Reading a nanobody interface, mutation by mutation

The starting design is a nanobody that sits against two helical stretches of a Roadblock/LAMTOR2 domain-containing protein from Halolamina. Its structures and every binding effect discussed here come from computation, and none is an experimental finding.

Target sequence: MSELDAEPIHTALADRLGTALRGVIVYDGTGIDHSLRADVADQYTEEAVRSFVDNSIVHQLDAPTVEESFELGSLEAVVRTFERSWVVRVADGPKRGCLFSVERDEDVTMAAVEDGIEIVQDVLPE

Starting nanobody: QVQLVESGGGLVQAEGSLRLSCLVSGDMSNFLLIGWYRQAPGKQREFVARILRKGRLDYADSVRGRFTISKDNSKKTLYLQMGSLQPEDTAVYYCRLLTKEDYWGQGTQVTVSS

Residues are numbered sequentially along each chain, without an antibody numbering scheme. On the target's first helix, the binder's Leu32, Leu33 and Leu98 cover Pro8, Thr11 and Ala12, while its Tyr37, Phe47, Arg50 and Arg96 gather around Asp15. The binder's CDR2 loop, through Leu52, Arg53, Lys54 and Arg56, holds the acidic stretch from Asp115 to Glu126. Every mutation is made in the binder, on the best design so far, called the baseline.

Would Arg96→Leu hurt how this binder sticks to the target? Prediction: yes, badly. This CDR3 arginine forms a salt bridge with target Asp15, and with leucine the binder has no reliable placement. A greasy side chain is probably a poor neighbor for that carboxylate.

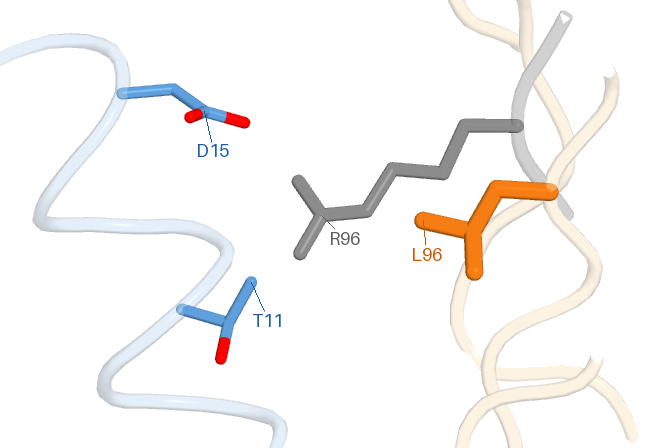
Arg96→Leu near Thr11 and Asp15, with the old side chain gray, the new one orange and target residues blue. Throughout, dashed lines are the polar contacts of just the one model drawn; the text follows the consensus of the predictions, so the two can differ.

Is Arg56→Lys a gain-of-affinity substitution? Prediction: no, affinity is about unchanged. In CDR2, arginine pairs with target Asp115 and Glu118 and lies against Ile119 and Asp122. Lysine keeps only the Glu118 bridge and the Asp122 packing, while small contacts appear elsewhere. Retaining the charge may be enough, but the baseline stays.

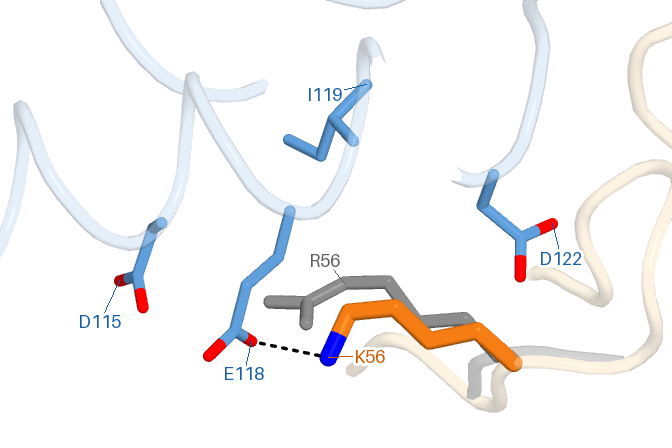
Arg56→Lys beside target Asp115, Glu118, Ile119 and Asp122.

Do Arg50→Gln, Gly55→Thr and Thr99→Ile together cost us anything in binding? Prediction: yes, a great deal is lost, and no dependable pose remains. Gly55 and Thr99 only graze the target, whereas Arg50 bridges to its Asp15 and hydrogen-bonds to its Ala12 backbone. Losing that charge is a plausible cause, though the three mutations cannot be separated.

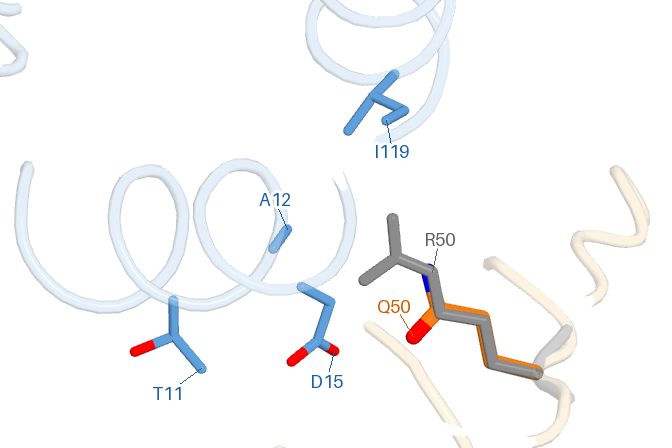
Arg50→Gln, overlaid on the baseline pose, near target Ala12 and Asp15.

Could Asp58→Asn boost affinity for the target? Prediction: no, it likely reduces binding. This CDR2 aspartate only brushes target Ile119, yet its neutral counterpart leaves the placement uncertain. The contacts do not explain the loss.

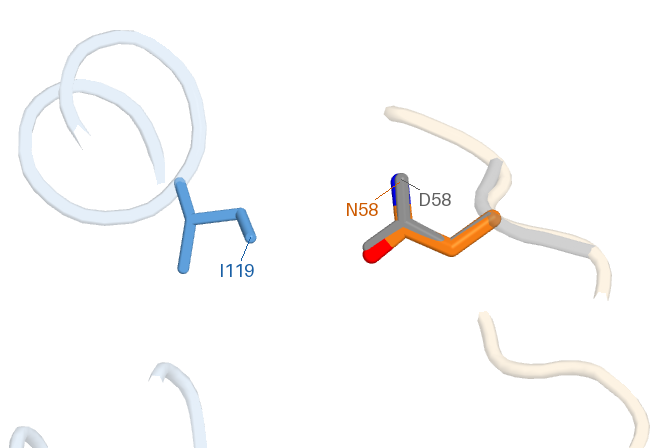
Asp58→Asn, overlaid on the baseline pose, near target Ile119.

How does binding shift, if at all, with Leu98→Lys? Prediction: it shifts upward. Leucine in CDR3 rests on target Pro8 and Thr11, while lysine reaches Glu7 and forms a salt bridge, which probably explains the gain. The binder's Leu33 loses its hold on Ala12, and its Arg96 loses the Asp15 bridge, so that bridge appears dispensable. This variant becomes the baseline.

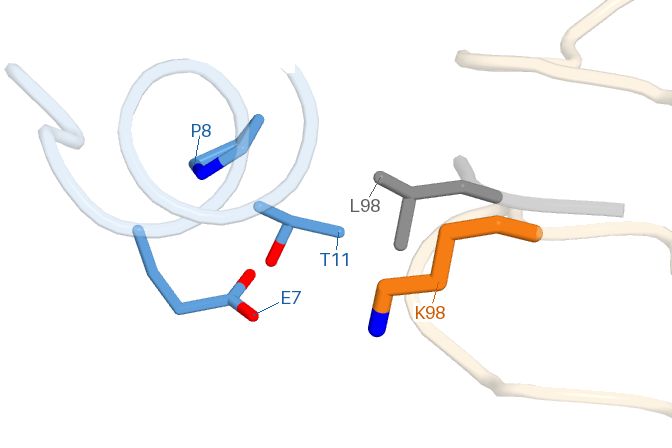
Leu98→Lys beside target Glu7, Pro8 and Thr11.

Would Lys54→His weaken the binder's grip? Prediction: yes, severely. This CDR2 lysine hydrogen-bonds to the backbone of target Gln121 and Leu124 and pairs with Glu126, where the last helix ends. Histidine yields no trustworthy pose. Shorter and mostly neutral, it presumably cannot replace an amine among the exposed carbonyls of a helix end.

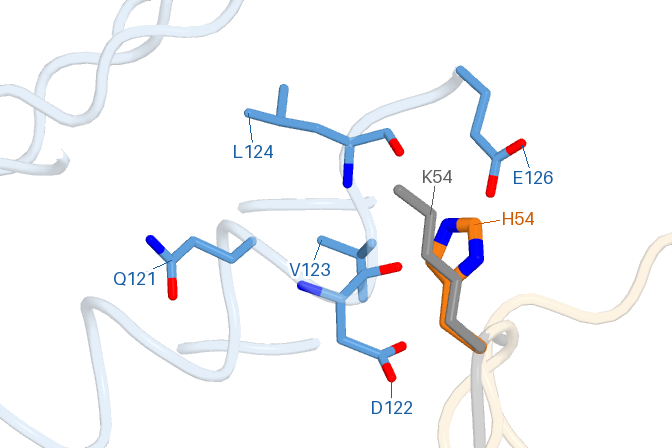
Lys54→His, overlaid on the baseline pose, near target Gln121, Leu124 and Glu126.

Do Lys54→Arg, Arg56→Ser and Leu57→Ile add up to a gain in affinity? Prediction: no, affinity falls sharply, with no settled pose. Leu57 has no steady target contact, but serine gives up the bridges to target Asp115 and Glu118, and arginine reshapes the group holding the helix end. Either could be responsible, so arginine at 54 cannot be judged alone.

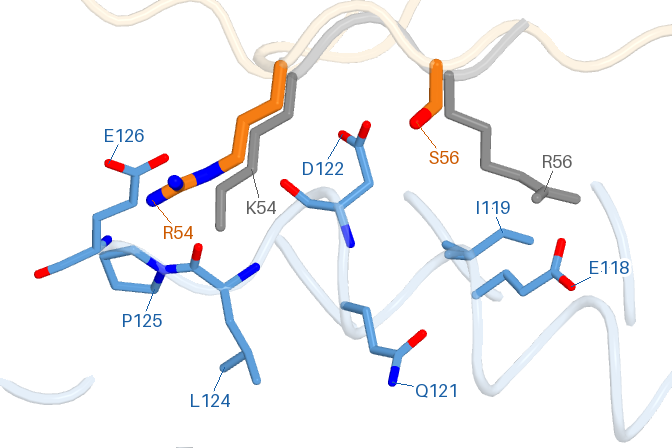
Arg56→Ser and Lys54→Arg, overlaid on the baseline pose, near target Glu118, Asp122 and Glu126.

Does Leu52→Ile cost us any binding? Prediction: yes, a large amount. Leucine in CDR2 nestles against target Ile119, Asp122 and Val123, and its isomer finds no reliable fit. The two are equally large and similarly greasy, so shape is the likely issue: isoleucine branches closer to the backbone.

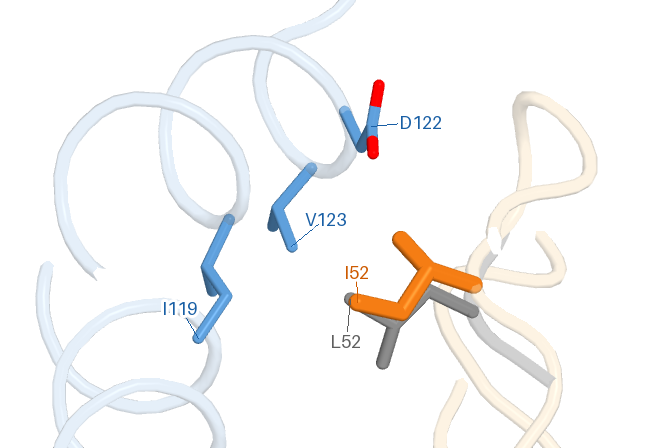
Leu52→Ile beside target Ile119, Asp122 and Val123.

Could Lys54→Tyr strengthen binding? Prediction: no, it likely weakens it greatly, leaving the pose uncertain. As with histidine, a ring replaces the amine that serves target Gln121, Leu124 and Glu126. Tyrosine has ample length, which suggests that charge and flexibility matter here beyond reach alone.

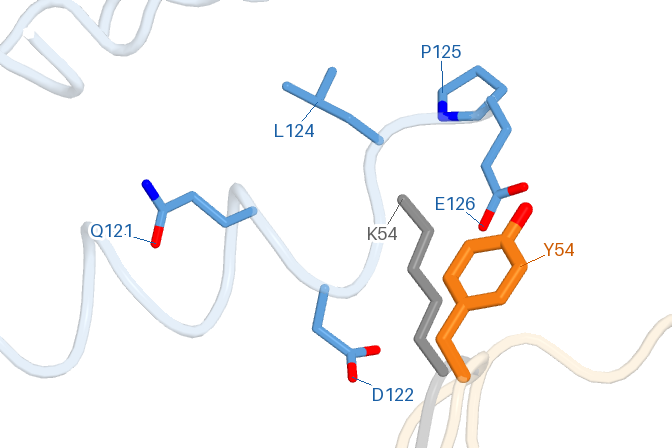
Lys54→Tyr, overlaid on the baseline pose, near target Gln121, Leu124 and Glu126.

Which way does binding move with Lys54→His, Gly55→Arg and Arg96→Lys? Prediction: far downward, with no dependable placement. Gly55 makes a backbone hydrogen bond to target Asp122, and Arg96 now only skims Thr11 and Asp15. Histidine at 54 is already predicted to be damaging alone, so we learn little about the other two mutations.

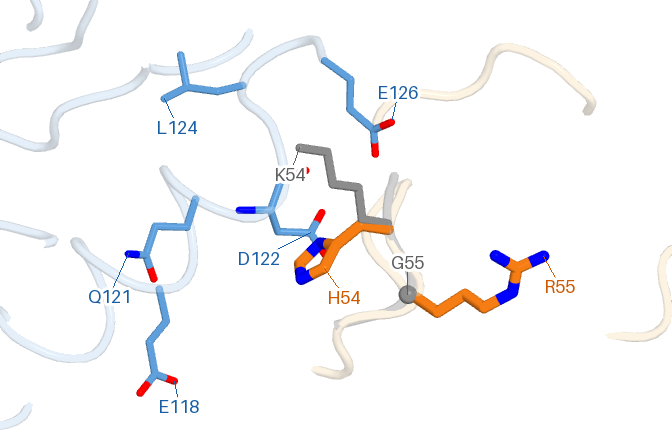
Lys54→His and Gly55→Arg, overlaid on the baseline pose, near target Gln121, Asp122 and Glu126.

Would Arg56→Gln hurt binding? Prediction: yes, heavily, and the binder has no clear pose. Glutamine can hydrogen-bond but cannot form arginine's salt bridges with target Asp115 and Glu118. Since lysine is tolerated here, positive charge looks like the requirement.

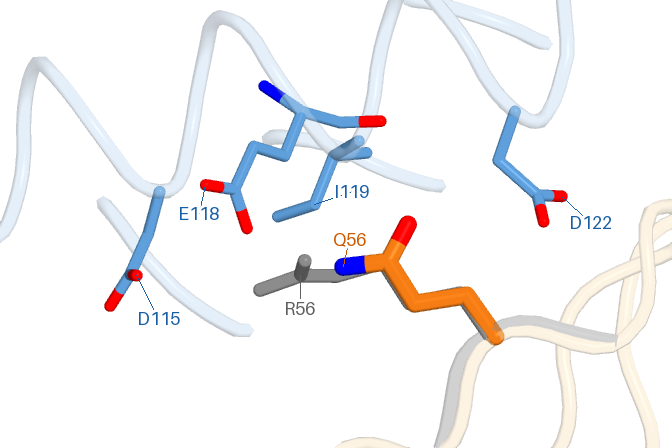
Arg56→Gln, overlaid on the baseline pose, near target Asp115 and Glu118.

Is the combination Arg50→His, Asp58→Gly and Arg96→Pro a gain in affinity? Prediction: no, it is a large loss, without a credible pose. Histidine probably cannot keep Arg50's bridge to target Asp15. Asp58 and Arg96 touch the target only lightly, but glycine and proline may disturb the binder's own backbone. The blame cannot be assigned to any one.

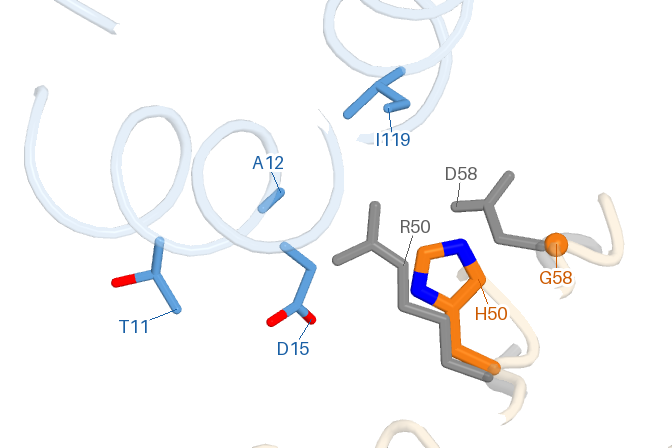
Arg50→His and Asp58→Gly, overlaid on the baseline pose, near target Asp15 and Ile119.

Does Arg53→Lys cost us anything? Prediction: no, it gains binding. Both side chains hydrogen-bond to the backbone of target Val123, and the CDR2 main chain keeps its bond to Asp122. The only new feature, the binder's Arg64 approaching the like-charged target Arg16, should not help, so the contacts leave this gain unexplained. The variant is the new baseline.

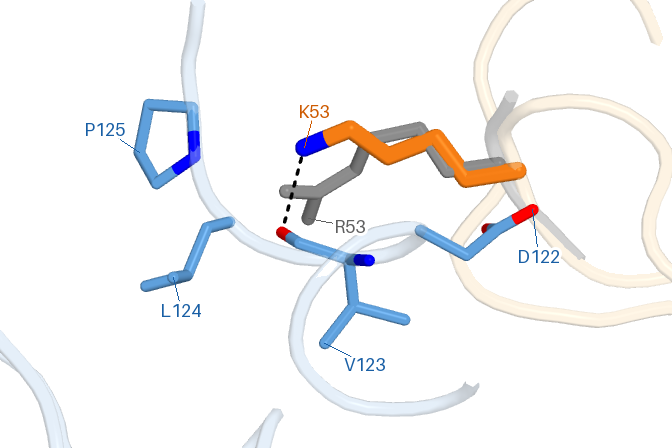
Arg53→Lys beside target Asp122 and Val123.

Could Lys53→Ile, Lys54→Ile and Arg96→Ile boost binding? Prediction: no, they likely reduce it drastically, and no firm pose emerges. Isoleucine side chains cannot donate the hydrogen bonds that the two lysines make to target Gln121, Val123 and Leu124. That is a plausible cause, though the lightly engaged position 96 changes too.

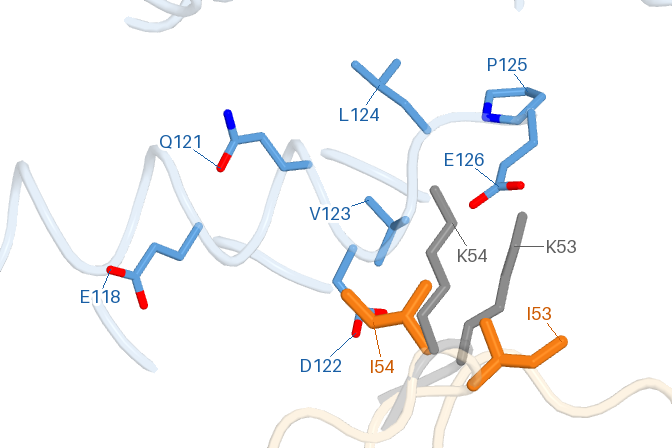
Lys54→Ile and Lys53→Ile, overlaid on the baseline pose, near target Gln121, Val123 and Leu124.

How does binding shift with Leu33→Phe, Leu52→Arg and Asp58→Thr? Prediction: steeply downward, with the placement unresolved. Leu33 and Asp58 make only glancing contacts, while arginine at 52 brings a charge to where leucine lies on target Ile119 and Asp122. Positions 52 and 58 have each been sensitive alone, so this says little about phenylalanine at 33.

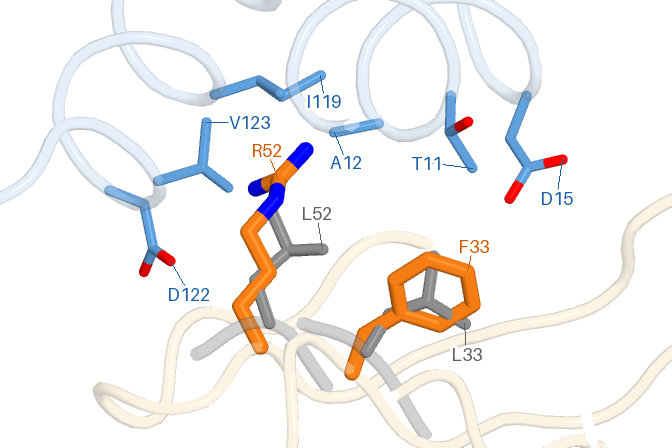
Leu52→Arg and Leu33→Phe, overlaid on the baseline pose, near target Thr11, Ala12, Ile119 and Asp122.

Would Leu32→Val hurt how the binder sticks? Prediction: no, it should help. In CDR1, valine keeps leucine's contacts with target Pro8 and Val123 and gives up Thr11. The binder's Leu52 regains Val123, its Lys98 re-forms a Glu7 bridge that had lapsed, and its Arg64 moves away from Arg16. A smaller side chain may let the surfaces settle together. This becomes the baseline.

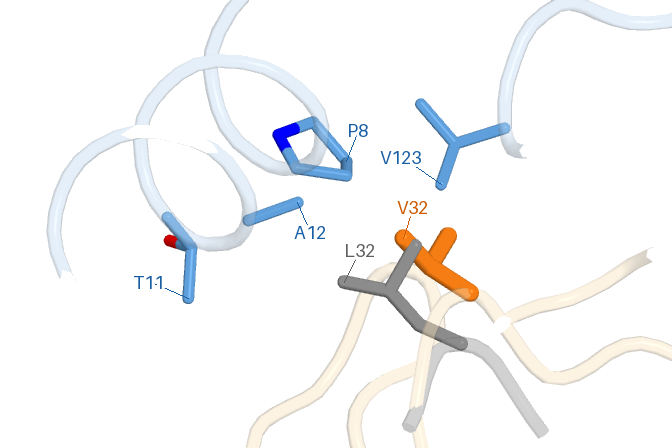
Leu32→Val beside target Pro8, Thr11 and Val123.

Is Glu101→Asp a gain-of-affinity substitution? Prediction: no, affinity stays about level. Neither acid at this CDR3 position steadily touches the target. The binder's Arg96 recovers its bridge to target Asp15 without evident benefit, and the baseline stays.

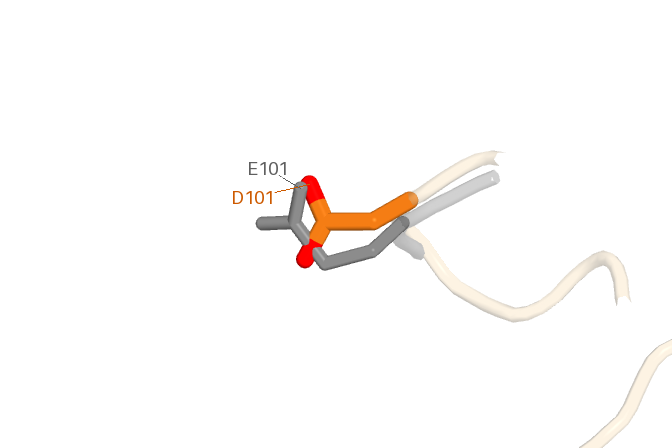
Glu101→Asp, with no target residue close enough to be drawn.

Does Arg50→Lys cost us any binding? Prediction: yes, binding is lost. Lysine keeps the salt bridge to target Asp15 and the hydrogen bond to the Ala12 backbone, but no longer lies against Ala12. The binder's Lys98 also slips off Thr11. The slimmer side chain may leave this patch underfilled.

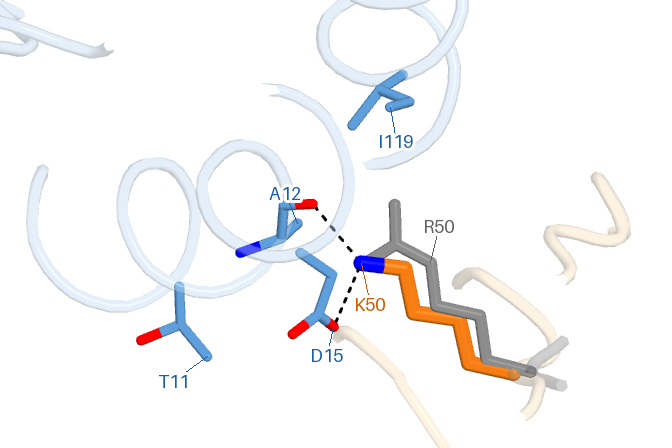
Arg50→Lys beside target Thr11, Ala12 and Asp15.

Could Phe31→Ile, Leu33→Phe and Arg50→Lys together boost affinity? Prediction: yes, they likely do. Position 31 has no steady target contact before or after. Phe33 covers target Thr11 as well as the Ala12 that leucine touched, and Lys50 lies against Ala12 while keeping its Asp15 bridge. The binder's Asp58 and Asp61 gain salt bridges to target Arg16, and its Tyr59 backbone hydrogen-bonds there too. Since Lys50 alone is unfavorable, one or both companions must change the balance, perhaps by the ring filling space that arginine vacates. This variant is carried forward.

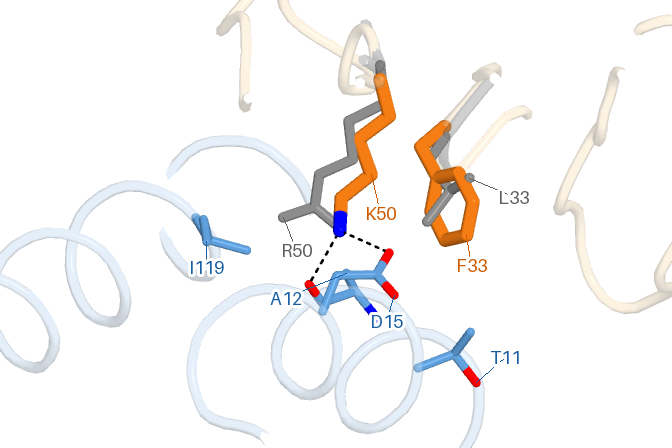
Arg50→Lys and Leu33→Phe beside target Thr11, Ala12 and Asp15.

That variant is the best design overall, with a confidently modelled interface and predicted binding far better than the start. It carries Phe31→Ile, Leu32→Val, Leu33→Phe, Arg50→Lys, Arg53→Lys and Leu98→Lys.

Final nanobody: QVQLVESGGGLVQAEGSLRLSCLVSGDMSNIVFIGWYRQAPGKQREFVAKILKKGRLDYADSVRGRFTISKDNSKKTLYLQMGSLQPEDTAVYYCRLKTKEDYWGQGTQVTVSS

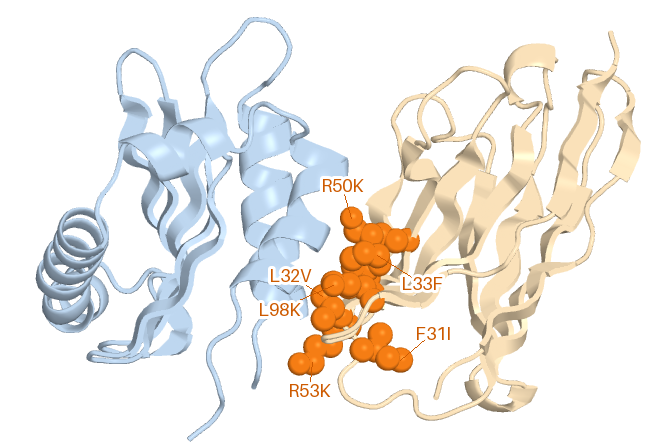
The final complex, with the target pale blue, the binder pale orange and side chains that differ from the start as orange spheres.

So what does this target want from a binder? The predictions favor positive charge facing its acids: arginine or lysine at binder position 56 for Glu118, lysine at 98 for Glu7, and a basic residue at 50 for Asp15, flanked by the binder's Tyr37 and Phe47. At the end of the target's last helix, they favor lysines at 53 and 54, with Gly55 retained beside Asp122. The target's Arg16 calls for the opposite charge, supplied by the binder's Asp58 and Asp61.

Between these charges, the predictions favor closely fitted nonpolar side chains: leucine at 52 against target Ile119 and Val123, and valine at 32 against Pro8 and Val123. Phe33 over Thr11 and Ala12 is favored as part of a set with Ile31 and Lys50. They argue against rings at 54, neutral residues at 56, isoleucine at 52, asparagine at 58, leucine at 96, and exchanging arginine for lysine at 50 on its own.